Side-chain replacements in a minibinder against a Myxococcia 2OG-Fe(II) oxygenase

The target was an oxidoreductase of the 2OG-Fe(II) oxygenase family from Myxococcia.

Target sequence: MMIESPQVSQLAEGVFAVPNFLSAARCAELIAYAEKQGFEAAKVGSSGKHMKMEHLRNNARRIEDRPVLAQELWPALQPHVPDEYFGCRPNGLNERFRFYRYREGERFGWHADGAYRRPNGEESIYTLLIYLNEGYVGGETSFKEVEVVPQTGLAVFFLHKKEHRGCELVEGVKYVLRSDIMATRPTWKR

Starting binder sequence: DEFDDIFPVLEFKSGKRERLSFYELSEYFKKVLPEEGENVSFEEFLENFDKYMDLLSKKEKLVQ

A model of the two together, with the target as the first chain:
């Protein structure tokens, strides 16, 4: 029964997991990078203003464009991603990464994600989360159907429409890297 | 803007769930609390989000 290579698992409709997607060493490098660069309170930004919305979330985040990281990760992820979704064909990652950090008492309430659309018409269809560490208490990612217990290097991708939350971190610190899986427009809309 | 990237879900103590854009949430607030919502623009709603969500949460018996 031993499967030594990463295998995609469908945890629920529209929710997929790839264990051991990143090595522990790579995850540690990403954490160290993000801490060196610094996090800020997870506010909601609009037109250069950032608004405190603790009813929604109170974790910390760092947003940074990392096109080389996207180019590194996509070929490794692509074999695990369904070939299409209603005619949209996955073709890469959003280069805008979000690093999330949760400390004790921090959470991200129930929500669904929006899609990112490029000027060229590509549009994201899946949220990608990569858990960069483990060993804390709390900090699960809950969907209505399933709860994901973070493991170092675990990738989870799910349709943006899936309602989910980052459960309160009770003890320790949690780091997550987020991107999106981009797709071409459906052929019948070209 | 991040307001297009996040759709909050209201969860009621009854078990009912509502997925809303921030704009829809502001309109819902004004519908449910019309006196408190008088002259509350979308921008004001966002800038004082936690204040208005406290009011809404009490009126609508939302899960914390």
């Amino acid at each position: 029964m031993m499967i030594e290579s990463p295998q995609v698992s469908q945890l629920a409709e529209g929710v997929f997991a790839v264990p051991n997607f990143l090595s522990a060493a790579r995850c540690a490098e990403l954490i160290a990078y993000a801490e060196k660069q610094g996090f800020e309170a997870a506010k909601v930004g609009s037109s250069g203003k950032h608004m405190k919305m603790e009813h929604l979330r109170n974790n910390a985040r760092r947003i940074e464009d990392r096109p080389v990281l996207a180019q590194e990760l996509w070929p490794a992820l692509q074999p695990h991603v369904p070939d299409e979704y209603f005619g949209c064909r996955p073709n890469g990652l959003n280069e805008r990464f979000r690093f999330y950090r949760y400390r004790e008492g921090e959470r991200f309430g129930w929500h669904a994600d929006g899609a990112y659309r490029r000027p060229n018409g590509e549009e994201s269809i899946y949220t990608l989360l990569i858990y960069l560490n483990e060993g804390y208490v709390g900090g699960e990612t809950s969907f209505k159907e399933v709860e994901v217990v973070p493991q170092t290097g675990l990738a989870v991708f799910f349709l943006h429409k899936k309602e989910h939350r980052g459960c309160e971190l009770v003890e320790g610190v949690k780091y997550v890297l987020r991107s999106d899986i981009m797709a071409t427009r459906p052929t019948w809309k070209r | 803007d991040e307001f297009d990237d996040i759709f909050p879900v209201l969860e009621f103590k009854s078990g009912k769930r509502e997925r809303l854009s921030f704009y829809e949430l502001s309109e819902y607030f004004k519908k449910v609390l019309p006196e408190e919502g008088e002259n509350v623009s979308f921008e004001e709603f966002l800038e004082n989000f936690d204040k208005y969500m406290d009011l809404l949460s009490k009126k609508e018996k939302l899960v914390q």

All structures and effects on binding described here were computed, and none has been checked by experiment.

The first trial, R19V, gave a predicted gain in binding. Arg19, on the binder's second strand, had rested against target Ala112, whereas Val19 lay against target Glu163. Elsewhere, binder Ile6 reached target Phe108, while the first two binder residues lost contacts with target Ser46 and Val44. The preference of valine for strands may have helped, although the contacts alone did not explain the gain. This variant became the parent sequence, the basis for further replacements and comparisons.

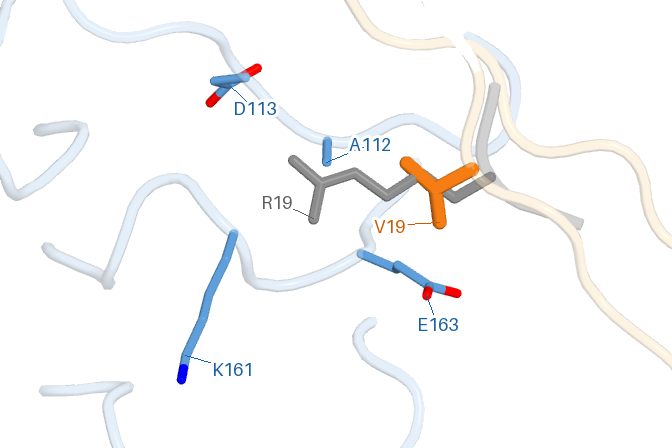
R19V near target Ala112 and Glu163, with the old side chain in gray, the new one in orange and target residues in blue. These views use one predicted model apiece and draw its polar contacts as dashes; the text goes by what most predictions agree on, which may be fewer bonds.

D5Q left predicted binding essentially unchanged. Both residues at this loop position formed a backbone hydrogen bond with target Gly114, and the glutamine added a hydrogen bond to target Arg98. Binder Glu2 recovered contacts with target Val44, Gly45 and Arg57, but binder Ile6 lost target Phe108, so the changes may have offset one another. Asp5 was retained.

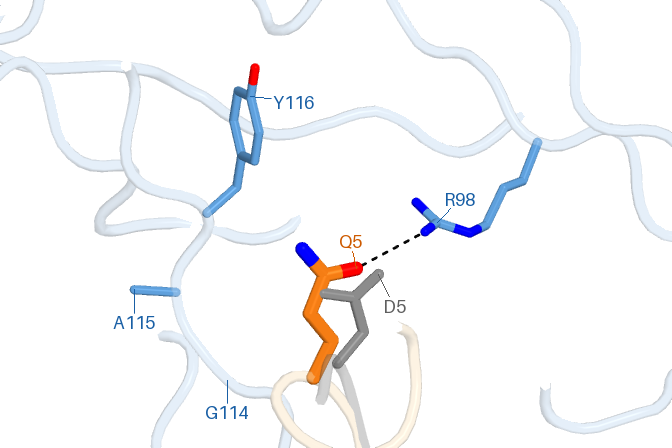
D5Q with target Arg98, Gly114, Ala115 and Tyr116.

The replacement R17L was predicted to destabilize the complex strongly. Arg17, on the binder's second strand, had lain against target Trp110 and Lys144 and formed a salt bridge with target Glu163. Leucine preserved the first two contacts and removed a positive charge from beside Lys144, but could not form the salt bridge. The pairing with Glu163 appeared to outweigh any repulsion from the lysine, and Arg17 was kept.

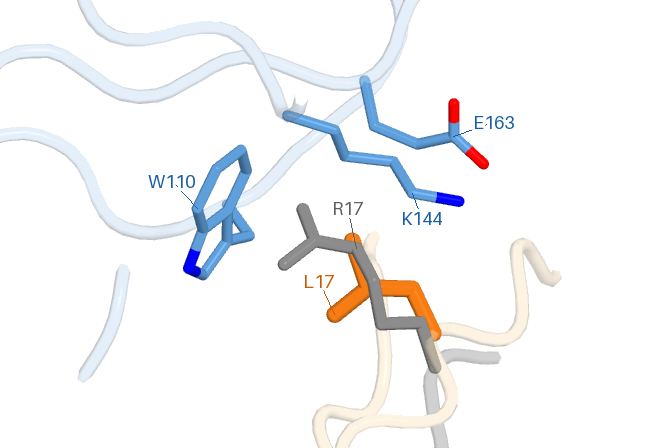
R17L with target Trp110, Lys144 and Glu163.

The double replacement F3I/E35K was computed to be favorable. In the binder's N-terminal loop, Phe3 had touched target Lys43, Val44 and Met53. The smaller Ile3 sat against target Val44 and Ser46, and binder Asp1 regained hydrogen bonds to target Ser46 and the Ser47 backbone. Binder position 35, in another loop, had no persistent target contact as either glutamate or lysine. A better local fit and a less negative overall charge were both plausible causes, and the trial did not separate them. Both replacements entered the parent sequence.

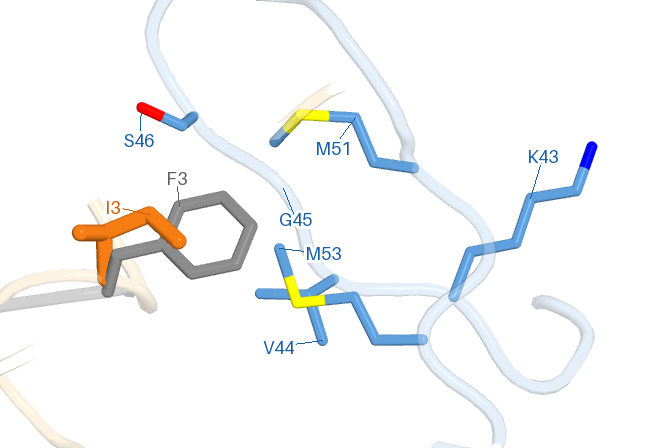
F3I with target Lys43, Val44, Ser46 and Met53.

A predicted gain followed from E2D. Binder Glu2 had formed salt bridges with target Arg57 and Arg61, hydrogen-bonded to Gly45 and touched Val44 and Ile63. The shorter Asp2 only grazed target residues 44 to 46. Its neighbor Asp1, however, left target Ser46 and Ser47, formed a backbone hydrogen bond with Gly45 and paired with Arg57; in the new model it also had salt bridges with target Arg61 and Arg98. The benefit probably came from this loop rearrangement, which placed one acidic residue among three arginines. E2D was carried forward.

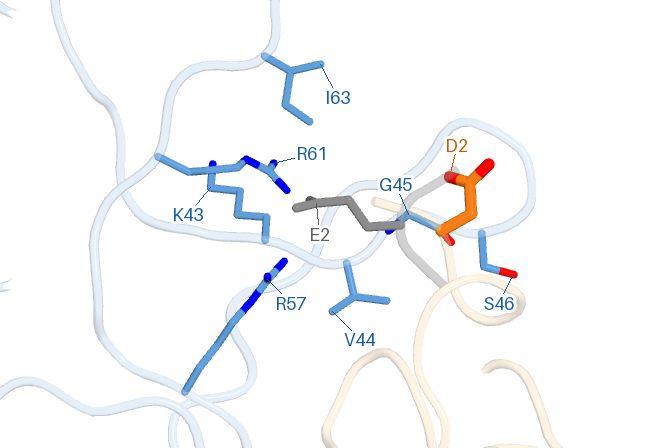
E2D with target Val44, Gly45, Ser46, Arg57 and Arg61.

F7I produced a large predicted loss. On the binder's first strand, Phe7 had covered target Ala112, Asp113 and Gly114. Isoleucine kept the backbone hydrogen bond to Ala112 and the packing against Ala112 and Asp113 but did not reach Gly114, and binder Glu47 lost contact with target Met51. A flat ring may cover the backbone around a glycine better than a short, branched side chain can. The parent sequence kept Phe7.

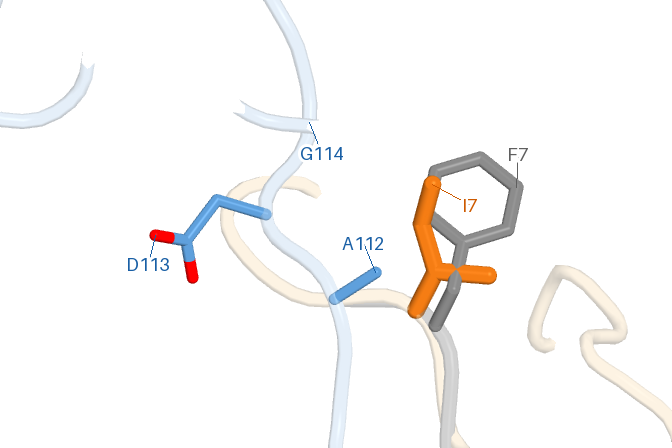
F7I with target Ala112, Asp113 and Gly114.

Together, R17K/F49E were computed to be highly unfavorable and were not adopted. The variant could not be placed reliably on the target, so its contacts were unknown. In the parent sequence, Arg17 paired with target Glu163, and Phe49, on the second helix, lay against target Met53 and His55. Lysine keeps the charge of arginine but lacks its flat guanidinium group, while glutamate puts a charge where a nonpolar ring had been. Either change could have been responsible.

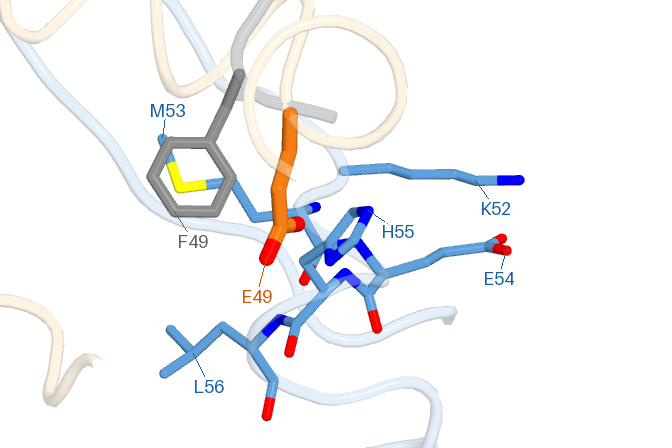
F49E with target Met53, Glu54 and His55, the variant superimposed on the parent pose.

R17L, tested on the updated parent sequence, again gave a large predicted loss and was discarded. This time no dependable binding arrangement emerged. The result was consistent with a need for the salt bridge to target Glu163 that the intervening replacements had not relieved.

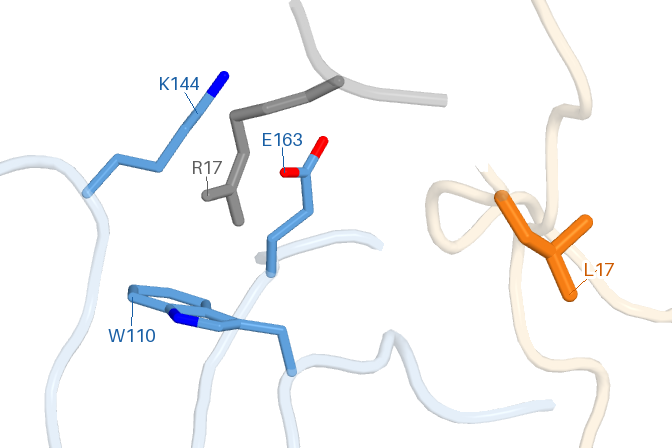
R17L overlaid on the parent pose, beside target Trp110, Lys144 and Glu163.

D54Q was computed to be roughly neutral. Binder Asp54, on the second helix, had hydrogen-bonded to target His55, which glutamine only brushed. Binder Asp50 also came near the like-charged target Glu54. Tolerance of these changes suggested that the hydrogen bond from position 54 contributed little. The parent sequence stayed as it was.

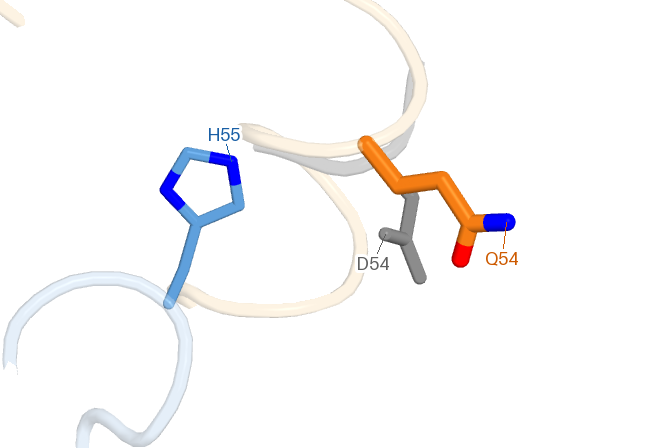
D54Q beside target His55.

The combination R17A/F49L was predicted to destabilize the complex severely, and its position on the target was uncertain. Alanine removed most of the side chain that had spanned target Trp110, Lys144 and Glu163, while leucine kept position 49 nonpolar but removed the ring that had met target Met53 and His55. The earlier R17L results made position 17 a likely contributor, but the effect of F49L was not isolated. Neither replacement was kept.

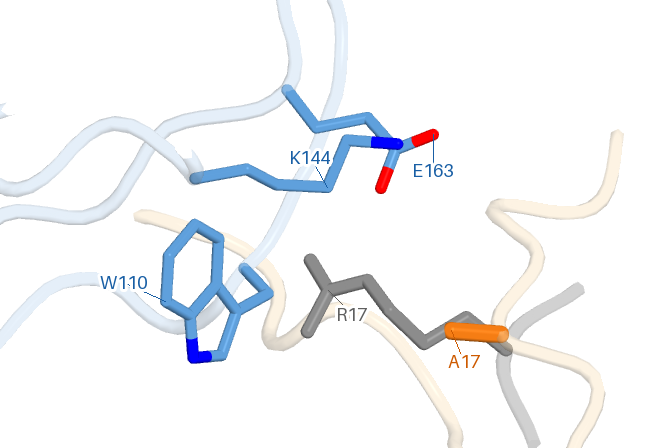
R17A with target Trp110, Lys144 and Glu163, the variant superimposed on the parent pose.

D2P led to a large predicted loss. Binder Asp2 had made only marginal contact with the target, and Pro2 likewise only grazed target Arg96. The clearer change was at binder Asp1, which lost its backbone hydrogen bond to target Gly45 and both its packing and its salt bridge with target Arg57. Proline restricts backbone geometry and probably disfavored the loop shape that positioned Asp1. Asp2 remained in place.

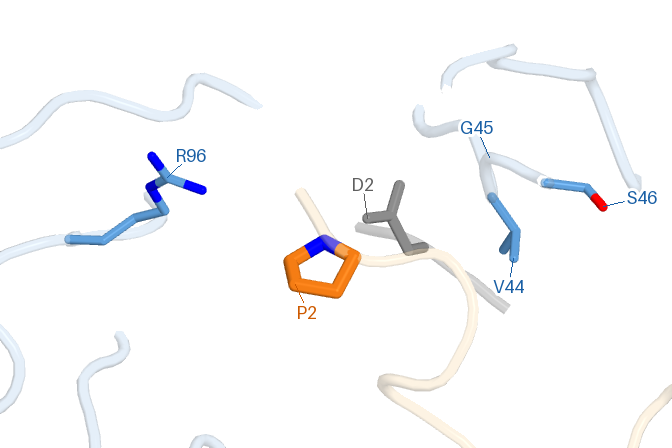
D2P with target Val44, Gly45, Ser46 and Arg96.

The replacement D1N was computed to be strongly unfavorable and was rejected. Asparagine is close to aspartate in size, but its side chain is uncharged. The salt bridges with target Arg57, Arg61 and Arg98 disappeared along with the backbone hydrogen bond to Gly45, leaving only glancing contact with target Gly45 and Arg96. This suggested that negative charge held the binder's N terminus in the arginine cluster.

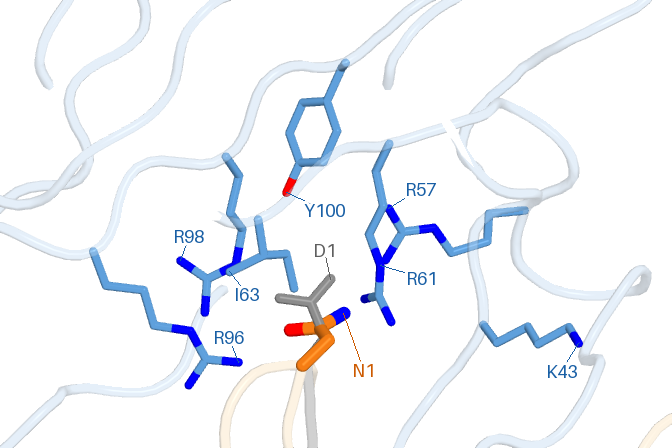
D1N with target Arg57, Arg61, Arg96 and Arg98.

A large loss was predicted for F22W. Phe22, on the binder's first helix, had touched target Met53, and tryptophan kept that contact while also reaching target Leu56. Binder Glu11 gained a hydrogen bond to target Trp110, and binder Glu47 settled against target Lys49. However, packing was lost between binder Asp1 and target Arg57 and between binder Ile6 and target Phe108. The larger ring may have shifted the binder, although the contacts did not account for the size of the loss. Phe22 was retained.

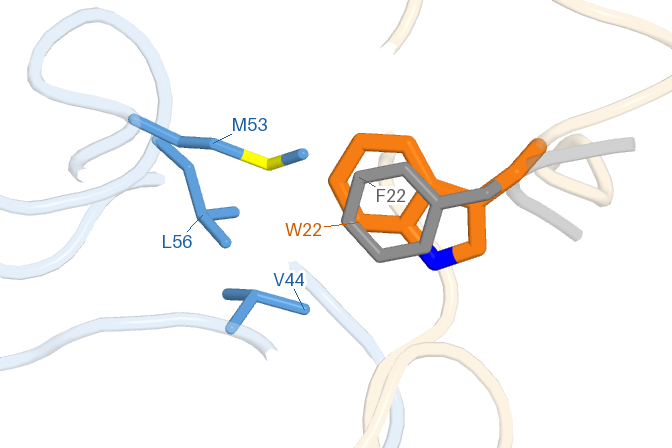
F22W with target Val44, Met53 and Leu56.

D1N/E43N was predicted to destabilize the complex greatly. Binder Asn1 left the three target arginines and only skimmed Gly48, while Asn43, on the second helix, lost the salt bridge that Glu43 had made with target Lys49. Binder Ile3 also lost its backbone hydrogen bond to target Gly45 and its contact with Ser46, although binder Phe22 reached target Leu56. Because D1N alone had caused a large predicted loss, the cost of E43N could not be judged. The pair was not carried forward.

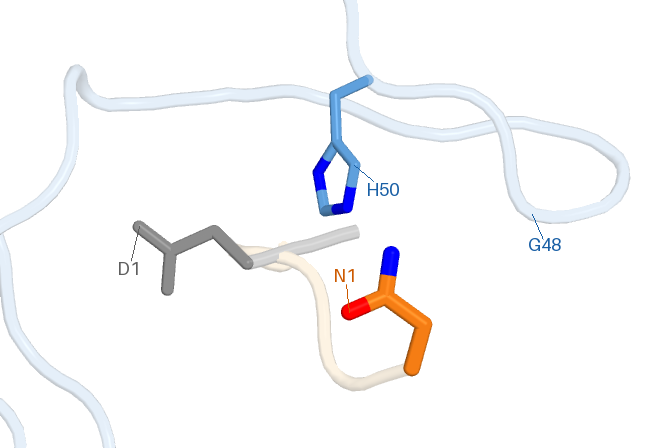
D1N near target Gly48 and His50, with the parent binder superimposed on the variant's pose.

R17Q gave a predicted loss, though a smaller one than R17L had. Glutamine made only faint contact with target Lys144 and Glu163 and no longer lay against Trp110. A polar amide may suit these charged surroundings better than leucine does, but it supplied neither the reach nor the charge of arginine. The parent sequence kept Arg17.

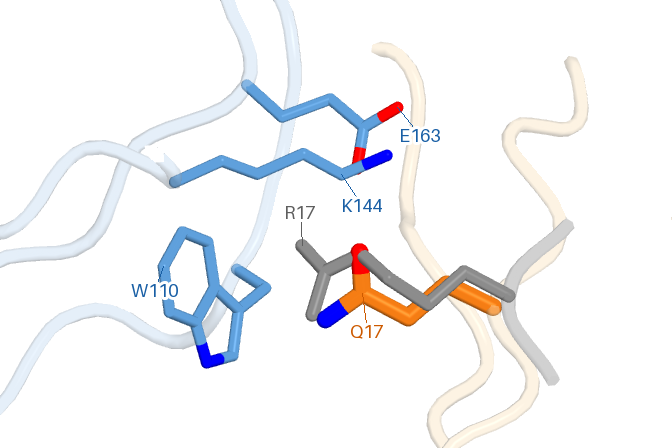
R17Q with target Trp110, Lys144 and Glu163.

D5W was computed to be very unfavorable and was set aside. Tryptophan preserved the backbone hydrogen bond with target Gly114 and lay against target Arg98 and Arg178, but the salt bridge from Asp5 to Arg98 was gone. Binder Asp1 shifted toward target Ser46 and Ser47, giving up Arg57 and its backbone hydrogen bond with Gly45. Since uncharged glutamine had been tolerated here in an earlier parent sequence, bulk that displaced the loop was a likelier cause than loss of charge alone.

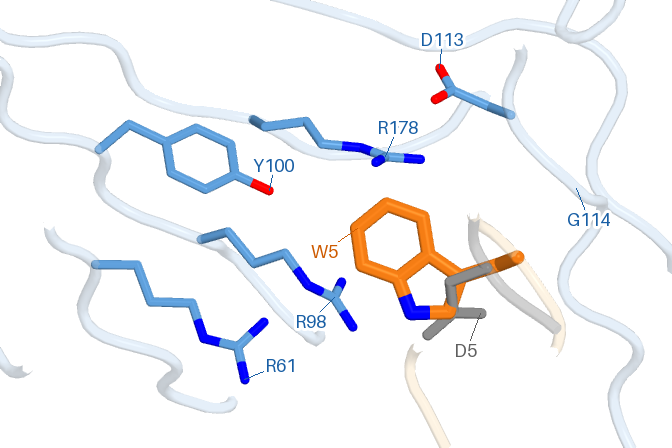
D5W with target Arg98, Gly114 and Arg178.

I3Y resulted in a large predicted loss. Binder Ile3 had fitted against target Val44 and Ser46 with a backbone hydrogen bond to Gly45, whereas tyrosine scarcely reached target Gly45 and His50. Binder Asp1 again lost its links to target Gly45 and Arg57. New contacts from binder Ile6 to target Val44, and from binder Phe22 to target Gly45 and Leu56, evidently did not compensate. The aromatic side chain probably fitted this loop arrangement poorly, and Ile3 was kept.

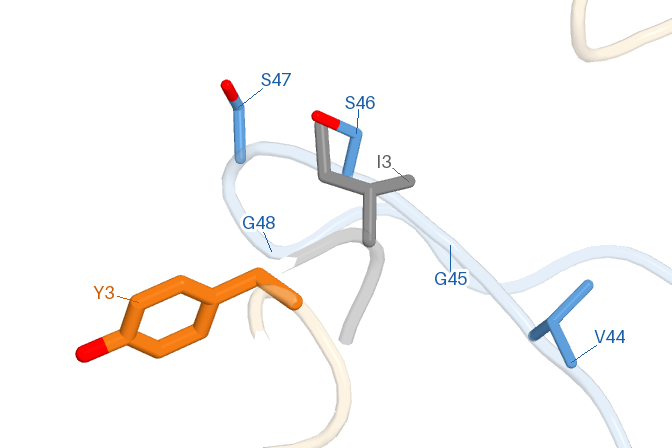
I3Y with target Val44, Gly45 and Ser46.

The replacement D50T was predicted to be strongly destabilizing and was not adopted. Asp50, on the binder's second helix, had nestled against target Met53, Glu54 and His55 and hydrogen-bonded to the backbone of the latter two. No trustworthy placement was obtained for the variant. A carboxylate is well suited to accepting hydrogen bonds from consecutive backbone amides, and the branched, neutral threonine presumably could not reproduce that arrangement.

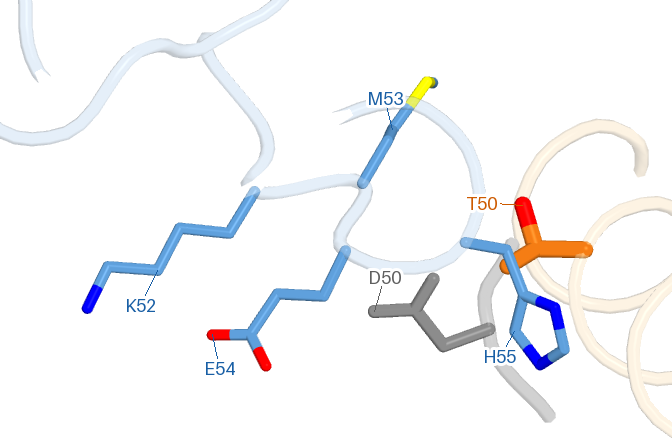
D50T overlaid on the parent pose, beside target Met53, Glu54 and His55.

The best design overall carried E2D/F3I/R19V/E35K. It showed a large predicted gain over the starting binder, and its interface was modeled with confidence.

Final binder sequence: DDIDDIFPVLEFKSGKREVLSFYELSEYFKKVLPKEGENVSFEEFLENFDKYMDLLSKKEKLVQ

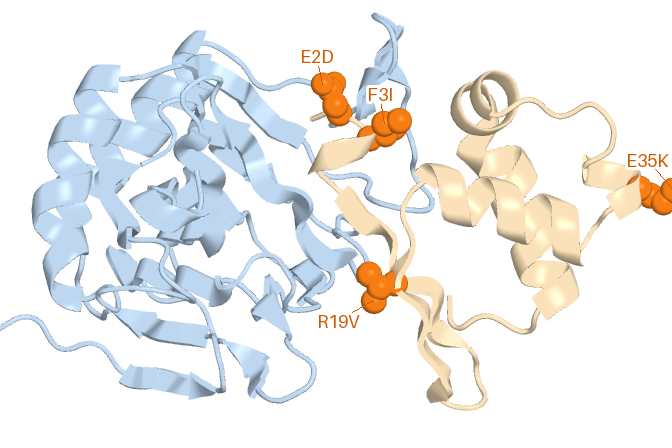
The final complex, with the target in pale blue, the binder in pale orange and the side chains that differ from the start as orange spheres.

Taken together, the predictions favored an acidic N-terminal loop with compact side chains. Binder Asp1 engaged target Arg57, Arg61 and Arg98, apparently positioned by Asp2 and by Ile3 against target residues 44 to 46. The binder's first strand formed backbone hydrogen bonds to target Ala112 and Trp110 through Phe7 and Val9, with the aromatic ring preferred at position 7. On the second strand, the predictions favored valine at position 19 and the long, positive Arg17, which spanned target Trp110 and Glu163. On the helices, they favored Phe22 against target Met53 and Asp50 against the backbone of target Glu54 and His55. Binder Phe49 and Glu43 also made contacts but were never replaced alone, and Ile6, Val9, Leu46, Glu47 and Met53 of the binder touched the target without being tested.

The predictions argued against neutralizing Asp1, placing proline at position 2, substituting shorter uncharged residues for Arg17, and exchanging Phe7 or Asp50 for the branched residues tried. They also disfavored tyrosine at position 3 and tryptophan at positions 5 and 22, even where new contacts formed. Glutamine was tolerated at positions 5 and 54 but brought no predicted gain.